The target is a nucleotidyltransferase from Pseudomonadota.

Target sequence: MSRDWTFYLEDIVESSTRVLDYTRGMTLDTFRNNDLVVDAVLRNLEVIGEAAKRLPKEARIAMPDIEWAKAAAFRDVIAHHYFGLNIGIVWDVVENKIPDIARSANALLKKVKSKNS

Starting nanobody (VHH), numbered sequentially along the chain: QVQLVESGGRLVQTGGSLRLSCAASGDTFRIILVGWFRQAPGKEREFVAAINWKDGTTYYADSVAGRFTISRDNAKNTVALQMNSLKPEDTAIYYCAAALRPSRDSLEVYWGQGTQVTVSS

Backbone model:
Amino acid sequence: MSRDWTFYLEDIVESSTRVLDYTRGMTLDTFRNNDLVVDAVLRNLEVIGEAAKRLPKEARIAMPDIEWAKAAAFRDVIAHHYFGLNIGIVWDVVENKIPDIARSANALLKKVKSKNS
Amino acid sequence: QVQLVESGGRLVQTGGSLRLSCAASGDTFRIILVGWFRQAPGKEREFVAAINWKDGTTYYADSVAGRFTISRDNAKNTVALQMNSLKPEDTAIYYCAAALRPSRDSLEVYWGQGTQVTVSS
Repeated sequence: MSRDWTFYLEDIVESSTRVLDYTRGMTLDTFRNNDLVVDAVLRNLEVIGEAAKRLPKEARIAMPDIEWAKAAAFRDVIAHHYFGLNIGIVWDVVENKIPDIARSANALLKKVKSKNS
Repeated sequence: QVQLVESGGRLVQTGGSLRLSCAASGDTFRIILVGWFRQAPGKEREFVAAINWKDGTTYYADSVAGRFTISRDNAKNTVALQMNSLKPEDTAIYYCAAALRPSRDSLEVYWGQGTQVTVSS
């Protein structure tokens, strides 16, 4: 059986990949004017944030380039977006955080699963 | 338009509990989130907690996670903030806010008048 935290890692990989797919080719202007894409991104950031809270130290250490404390706070990003407190905060996460999270999480997941095949 | 009325703020001792309530009226069908913010003297207003009006998903600031619980009461069209293990740092005016669905350029947020919470040593 896989460890509990590999399920959280799978959630991170799936949701970060969806964020990248949904926003491919967009700019801040096209993103913020597309309510459907914004809503979809927010839901996936929530999944990533909740999964990041559950990652143990060993998984975080295996991905040293990722600021996991900031990823775990993605719900705060969502609230600030809806209440208009920081315009562009969601796009900053999409543009500047999600690609690295997707890359690092996917690499670790492949490594863990190749060990078990 | 949405009107928000907070209630329940008072003086409590450190370690105590307090429940705030926010009654929403008006165009409540357009509400996406209802949340609580607070402002201590000399500080900027800060996010405390929010709840999705339709599906009940909750959001918490790190400073209150595990101590505060936001909930909604569909029968009364209200949102509550249960505050446990209160600290002097929680002293602030607490504001209810509602975020409504429109386009990005016409984001609508409505605020209540605030209710004072004071936590003494």

All structures here are predicted, and every binding outcome is computed from them rather than measured.

Mutant 1 carries p.Tyr59Asp in the binder's CDR2. The starting design has no reliable placement on the target, so Tyr59 has no known partner. The mutant underperforms in silico. It is not reliably placed either, and no contact explains the drop.

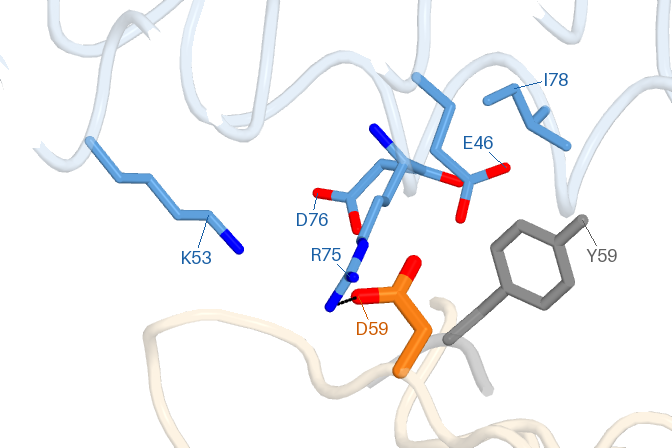
Binder p.Tyr59Asp, old side chain gray and new one orange, with target residues including Lys53, Arg75 and Asp76 in blue. Dashes in these pictures mark polar contacts in a single prediction; only those that persist from model to model count as bonds in the text.

Mutant 2 pairs p.Ile32Phe with p.Gly35Leu, enlarging two CDR1 residues that have no assignable contacts. Predicted affinity is lower than for the starting design. The docking stays uncertain, and the two effects cannot be separated.

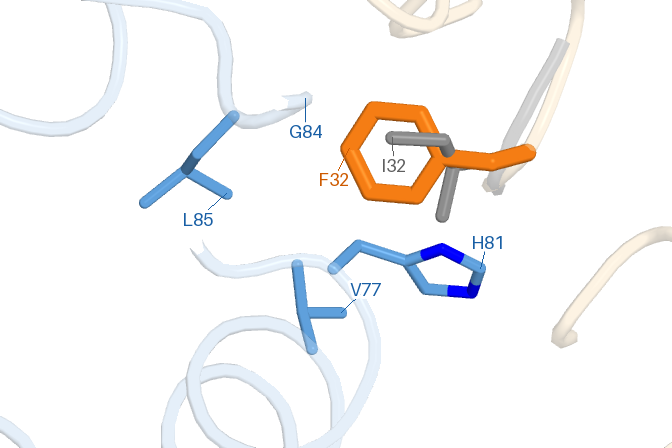
Binder p.Ile32Phe, superposed, with target Val77, His81, Gly84 and Leu85.

Mutant 3 combines p.Leu33Ile in CDR1 with p.Ala50Val in CDR2, both introducing β-branched side chains where partners are unknown. Computed binding goes down. No dependable interface emerges to suggest why.

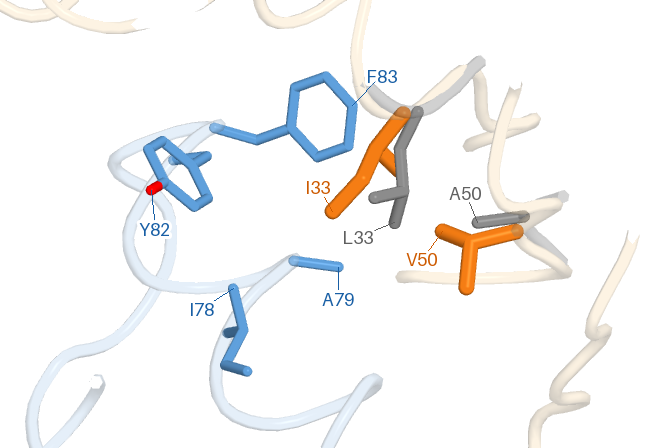
Binder p.Leu33Ile and p.Ala50Val, superposed, with target Ile78, Ala79, Tyr82 and Phe83.

Mutant 4 makes p.Gly35His alone, replacing an unplaced CDR1 glycine with a polar ring. It underperforms the starting design in silico. Its position on the target remains unresolved, as does the cause.

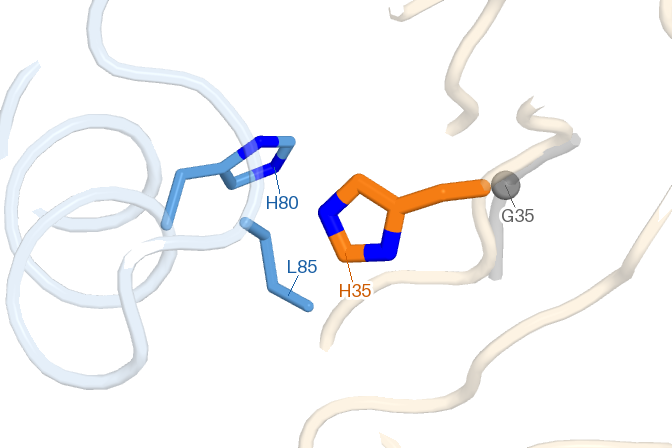
Binder p.Gly35His, superposed, with target His80 and Leu85.

Mutant 5 brings a flexible chain and a small hydroxyl into CDR1 through p.Ile32Met and p.Gly35Ser. Neither original residue has an established contact. The pair lowers predicted affinity, and the model is again too uncertain to interpret.

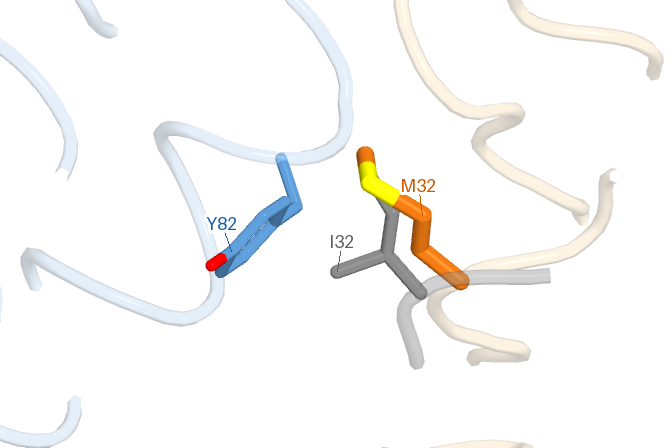
Binder p.Ile32Met with target Tyr82.

Mutant 6 joins p.Leu33Pro in CDR1 to p.Arg101Ile in CDR3, with no contacts known for either old residue. Computed binding falls. Proline restricts the backbone and isoleucine removes a charge, but without a trustworthy complex neither can be blamed.

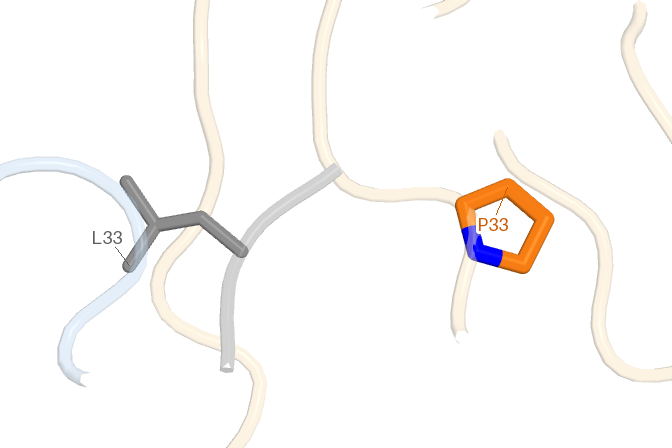
Binder p.Leu33Pro, superposed, with no target residue close enough to draw.

Mutant 7 tries a larger aromatic ring in CDR2 with p.Tyr59Trp, where the tyrosine's partners are still undefined. Predicted affinity is lower. No clear binding mode appears, so the starting sequence remains the working design.

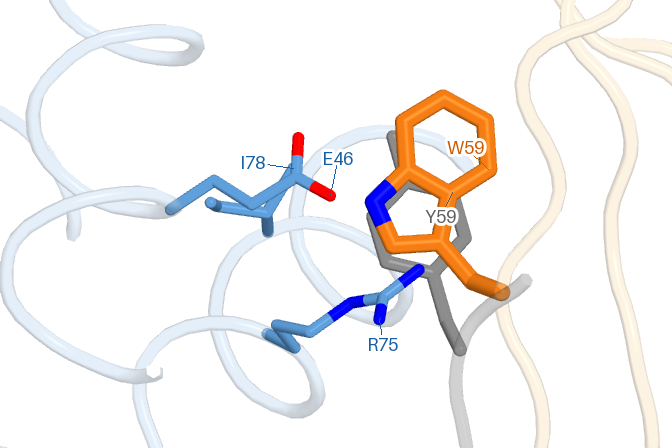
Binder p.Tyr59Trp with target Glu46, Arg75 and Ile78.

Mutant 8 carries p.Thr57Tyr in CDR2 and p.Asp105Val in CDR3, replacing two small polar residues with no assignable contacts. Computed binding goes up sharply, and this becomes the working design. The nanobody now docks in a defined way, with Tyr57 against target Arg75 and Val105 against target Asn33 and Asp35. An aromatic ring suits arginine's long, flat-ended side chain, and losing binder Asp105 may relieve repulsion from target Asp35. Either substitution, or both, could be responsible.

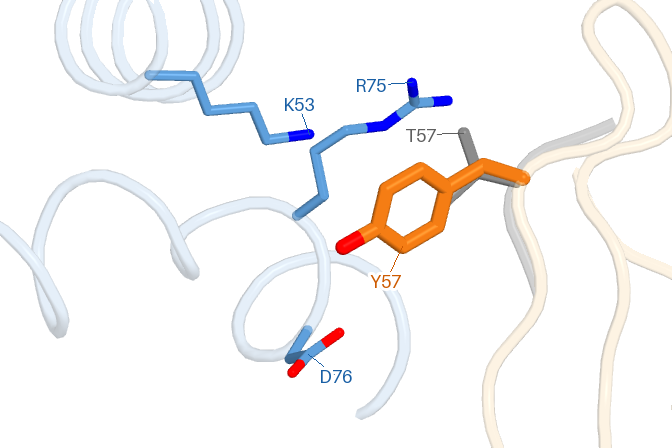
Binder p.Thr57Tyr, superposed, with target Lys53, Arg75 and Asp76.

Mutant 9 adds p.Tyr59Ile. In the working design, this CDR2 tyrosine lies against target Arg75, Asp76 and Ala79. The mutant outperforms it in silico, and the substitution is kept. Ile59 touches only Asp76, while binder Tyr57 gains a hydrogen bond to that aspartate. A compact nonpolar side chain may let the neighboring ring settle more comfortably, despite making less contact itself.

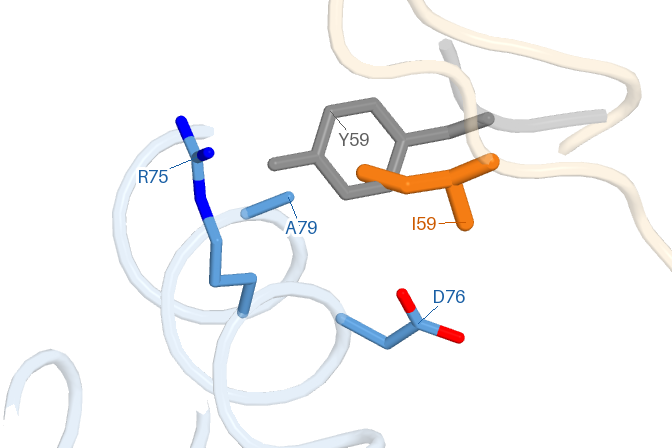
Binder p.Tyr59Ile with target Arg75, Asp76 and Ala79.

Mutant 10 introduces p.Asn52Tyr in CDR2, where the asparagine only grazes target Arg75. Predicted affinity is higher, so Tyr52 joins the working design. It rests against target Arg75 and Ala79 and hydrogen-bonds to the backbone of both, while binder Tyr57 now also reaches target Lys53. The longer side chain probably spans a gap, covering the helix with its ring and bringing its hydroxyl to the main chain.

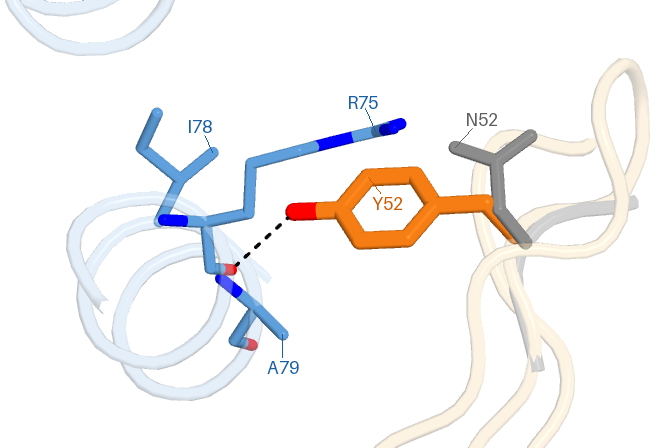
Binder p.Asn52Tyr with target Arg75, Ile78 and Ala79.

Mutant 11 combines p.Leu33Ser in CDR1 with p.Asp55Arg in CDR2. Leu33 nestles against target Ala79, Tyr82 and Phe83, and Asp55 forms a salt bridge with target Arg75. Computed binding drops steeply, and the pair is discarded. The complex can no longer be placed with confidence. Serine likely leaves the hydrophobic patch uncovered, and arginine would turn attraction to Arg75 into repulsion, but their separate costs are unknown.

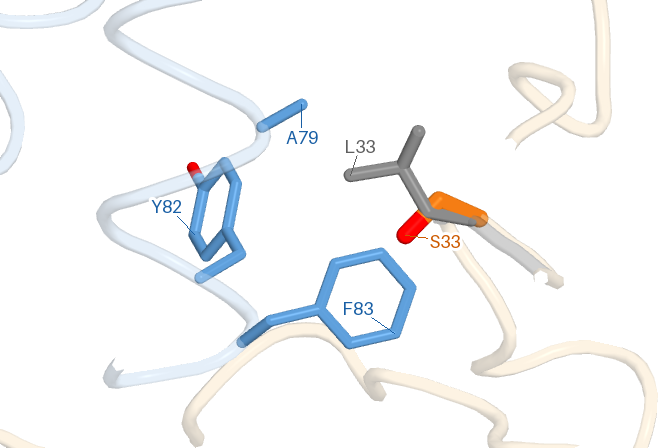
Binder p.Leu33Ser, superposed, with target Ala79, Tyr82 and Phe83.

Mutant 12 makes p.Ile32Ser at a CDR1 residue that leans on target Tyr82. It underperforms the working design in silico by a wide margin. Ser32 holds no stable contact with the target, and binder Tyr57 loses touch with target Lys53. Serine seems too short and polar to cover the Tyr82 ring, and the change over in CDR2 suggests that Ile32 also steadies the wider interface.

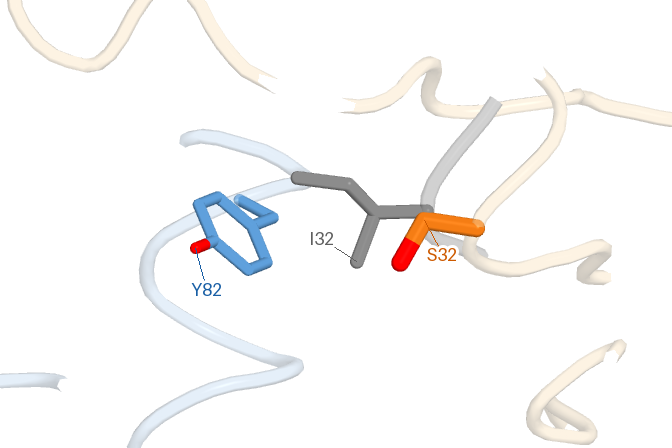
Binder p.Ile32Ser with target Tyr82.

Mutant 13 removes a CDR2 hydroxyl with p.Tyr57Phe. The tyrosine sits against target Lys53 and Arg75 and hydrogen-bonds to target Asp76. Predicted affinity is essentially unchanged, and the working design retains Tyr57. Phenylalanine preserves the packing without the hydrogen bond, so the ring appears to be what matters. That bond is therefore a doubtful explanation for the gain in mutant 9.

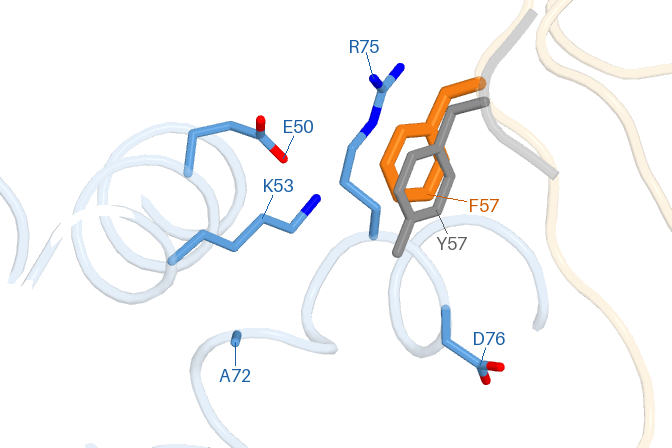
Binder p.Tyr57Phe with target residues including Lys53, Arg75 and Asp76.

Mutant 14 tests p.Val105Phe in CDR3, where valine contacts target Asn33 and Asp35. Computed binding holds about level, and Val105 stays. The phenylalanine only brushes Asp35. Since so much contact is lost at no evident cost, close packing on this polar patch probably contributes little.

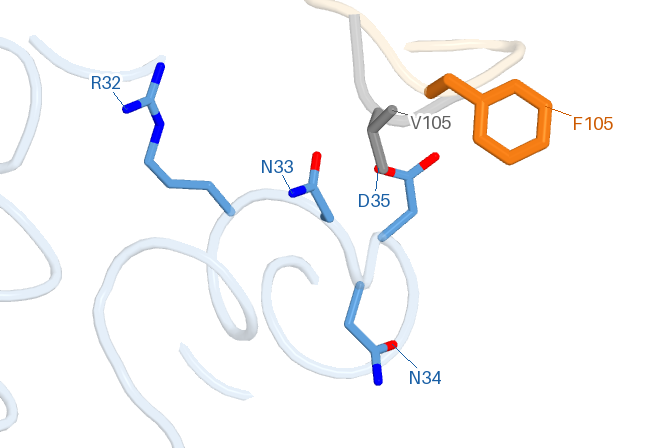
Binder p.Val105Phe with target Arg32, Asn33, Asn34 and Asp35.

Mutant 15 makes p.Leu33Phe, changing the CDR1 leucine that meets target Ala79, Tyr82 and Phe83. Predicted affinity is much lower than for the working design. Phe33 keeps those partners and adds target Ile78, but binder Ala50 loses target Phe83, and binder Tyr52 loses both its packing and its backbone hydrogen bond at target Ala79. The bulky ring likely props the surfaces apart, gaining contact at its neighbors' expense.

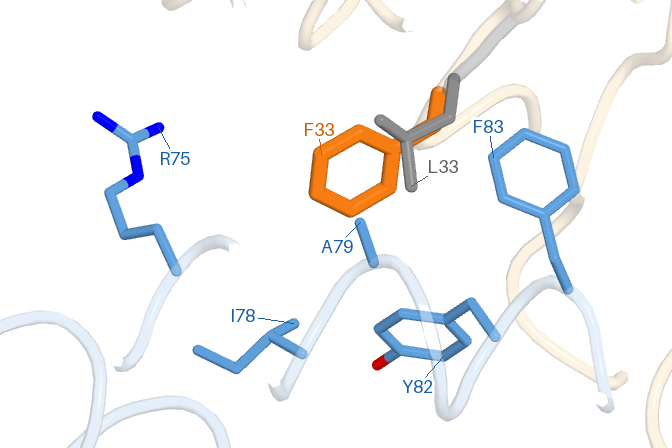
Binder p.Leu33Phe with target Arg75, Ile78, Ala79, Tyr82 and Phe83.

Mutant 16 pairs p.Ala50Val in CDR2 with p.Leu107Phe in CDR3. Ala50 touches target Phe83, and Leu107 lies against target His81 and Tyr82. The mutant underperforms in silico and is set aside. Val50 still meets Phe83, while Phe107 keeps Tyr82, leaves His81 and reaches target Val38 and Leu42. Binder Pro102 picks up target Asp39. However, binder Tyr52 loses its hydrogen bond to the Ala79 backbone, Tyr57 loses target Lys53, and Val105 loses target Asp35. The added bulk may shift the nanobody, though neither substitution is isolated.

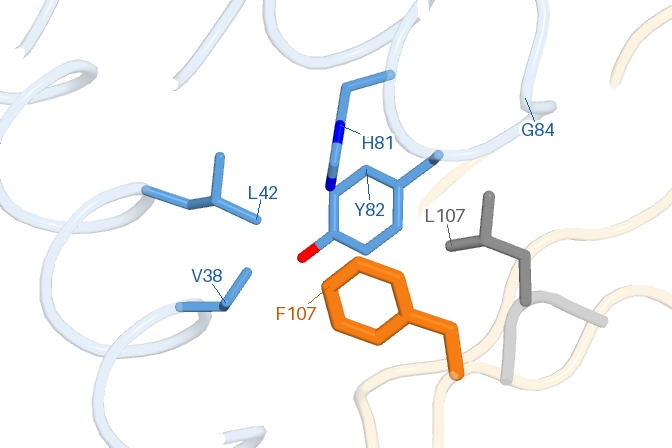
Binder p.Leu107Phe with target Val38, Leu42, His81, Tyr82 and Gly84.

The best design overall is mutant 10, carrying p.Asn52Tyr, p.Thr57Tyr, p.Tyr59Ile and p.Asp105Val. It has a confidently modelled interface and far higher predicted affinity than the start.

Final sequence: QVQLVESGGRLVQTGGSLRLSCAASGDTFRIILVGWFRQAPGKEREFVAAIYWKDGYTIYADSVAGRFTISRDNAKNTVALQMNSLKPEDTAIYYCAAALRPSRVSLEVYWGQGTQVTVSS

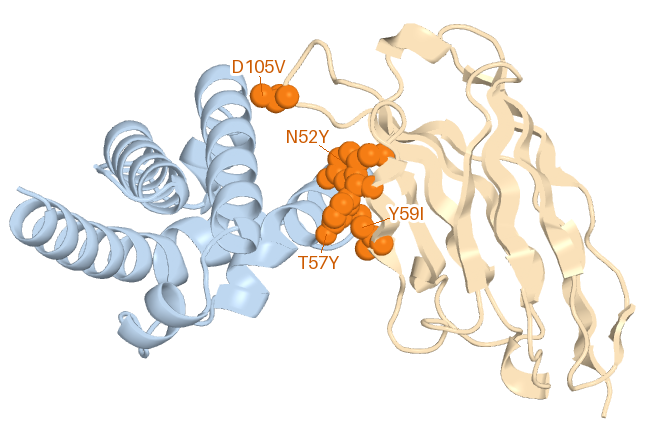
The whole final complex, with the target pale blue, the binder pale orange and the side chains that differ from the start as orange spheres.

The predictions favor a binder that grips the target's helical stretch from Arg75 to Phe83 in two ways. Target Ala79, Tyr82 and Phe83 call for closely fitted nonpolar side chains, notably binder Ile32 and Leu33, supported by Ala50 and by Ala99, Pro102, Leu107 and Val109 in CDR3. Framework Phe37 and Phe47 extend this cover to target Leu85 in the adjoining loop, though neither is varied here.

Around target Arg75, the predictions favor aromatic rings from CDR2: tyrosine at binder position 52, where it can bond to the backbone, and tyrosine or phenylalanine at 57. Binder Asp55 supplies a complementary charge, although its contribution is not tested alone. Position 59 does better with compact isoleucine than with tyrosine, and position 105 tolerates valine or phenylalanine.

The computed results argue against a small polar residue at binder position 32 and a bulky ring at 33. With less certainty, because the substitutions come in pairs, they also disfavor serine at 33 with a positive charge at 55, and enlarging 50 and 107 together. On this target, extra contact appears to help only when it leaves the neighboring residues seated.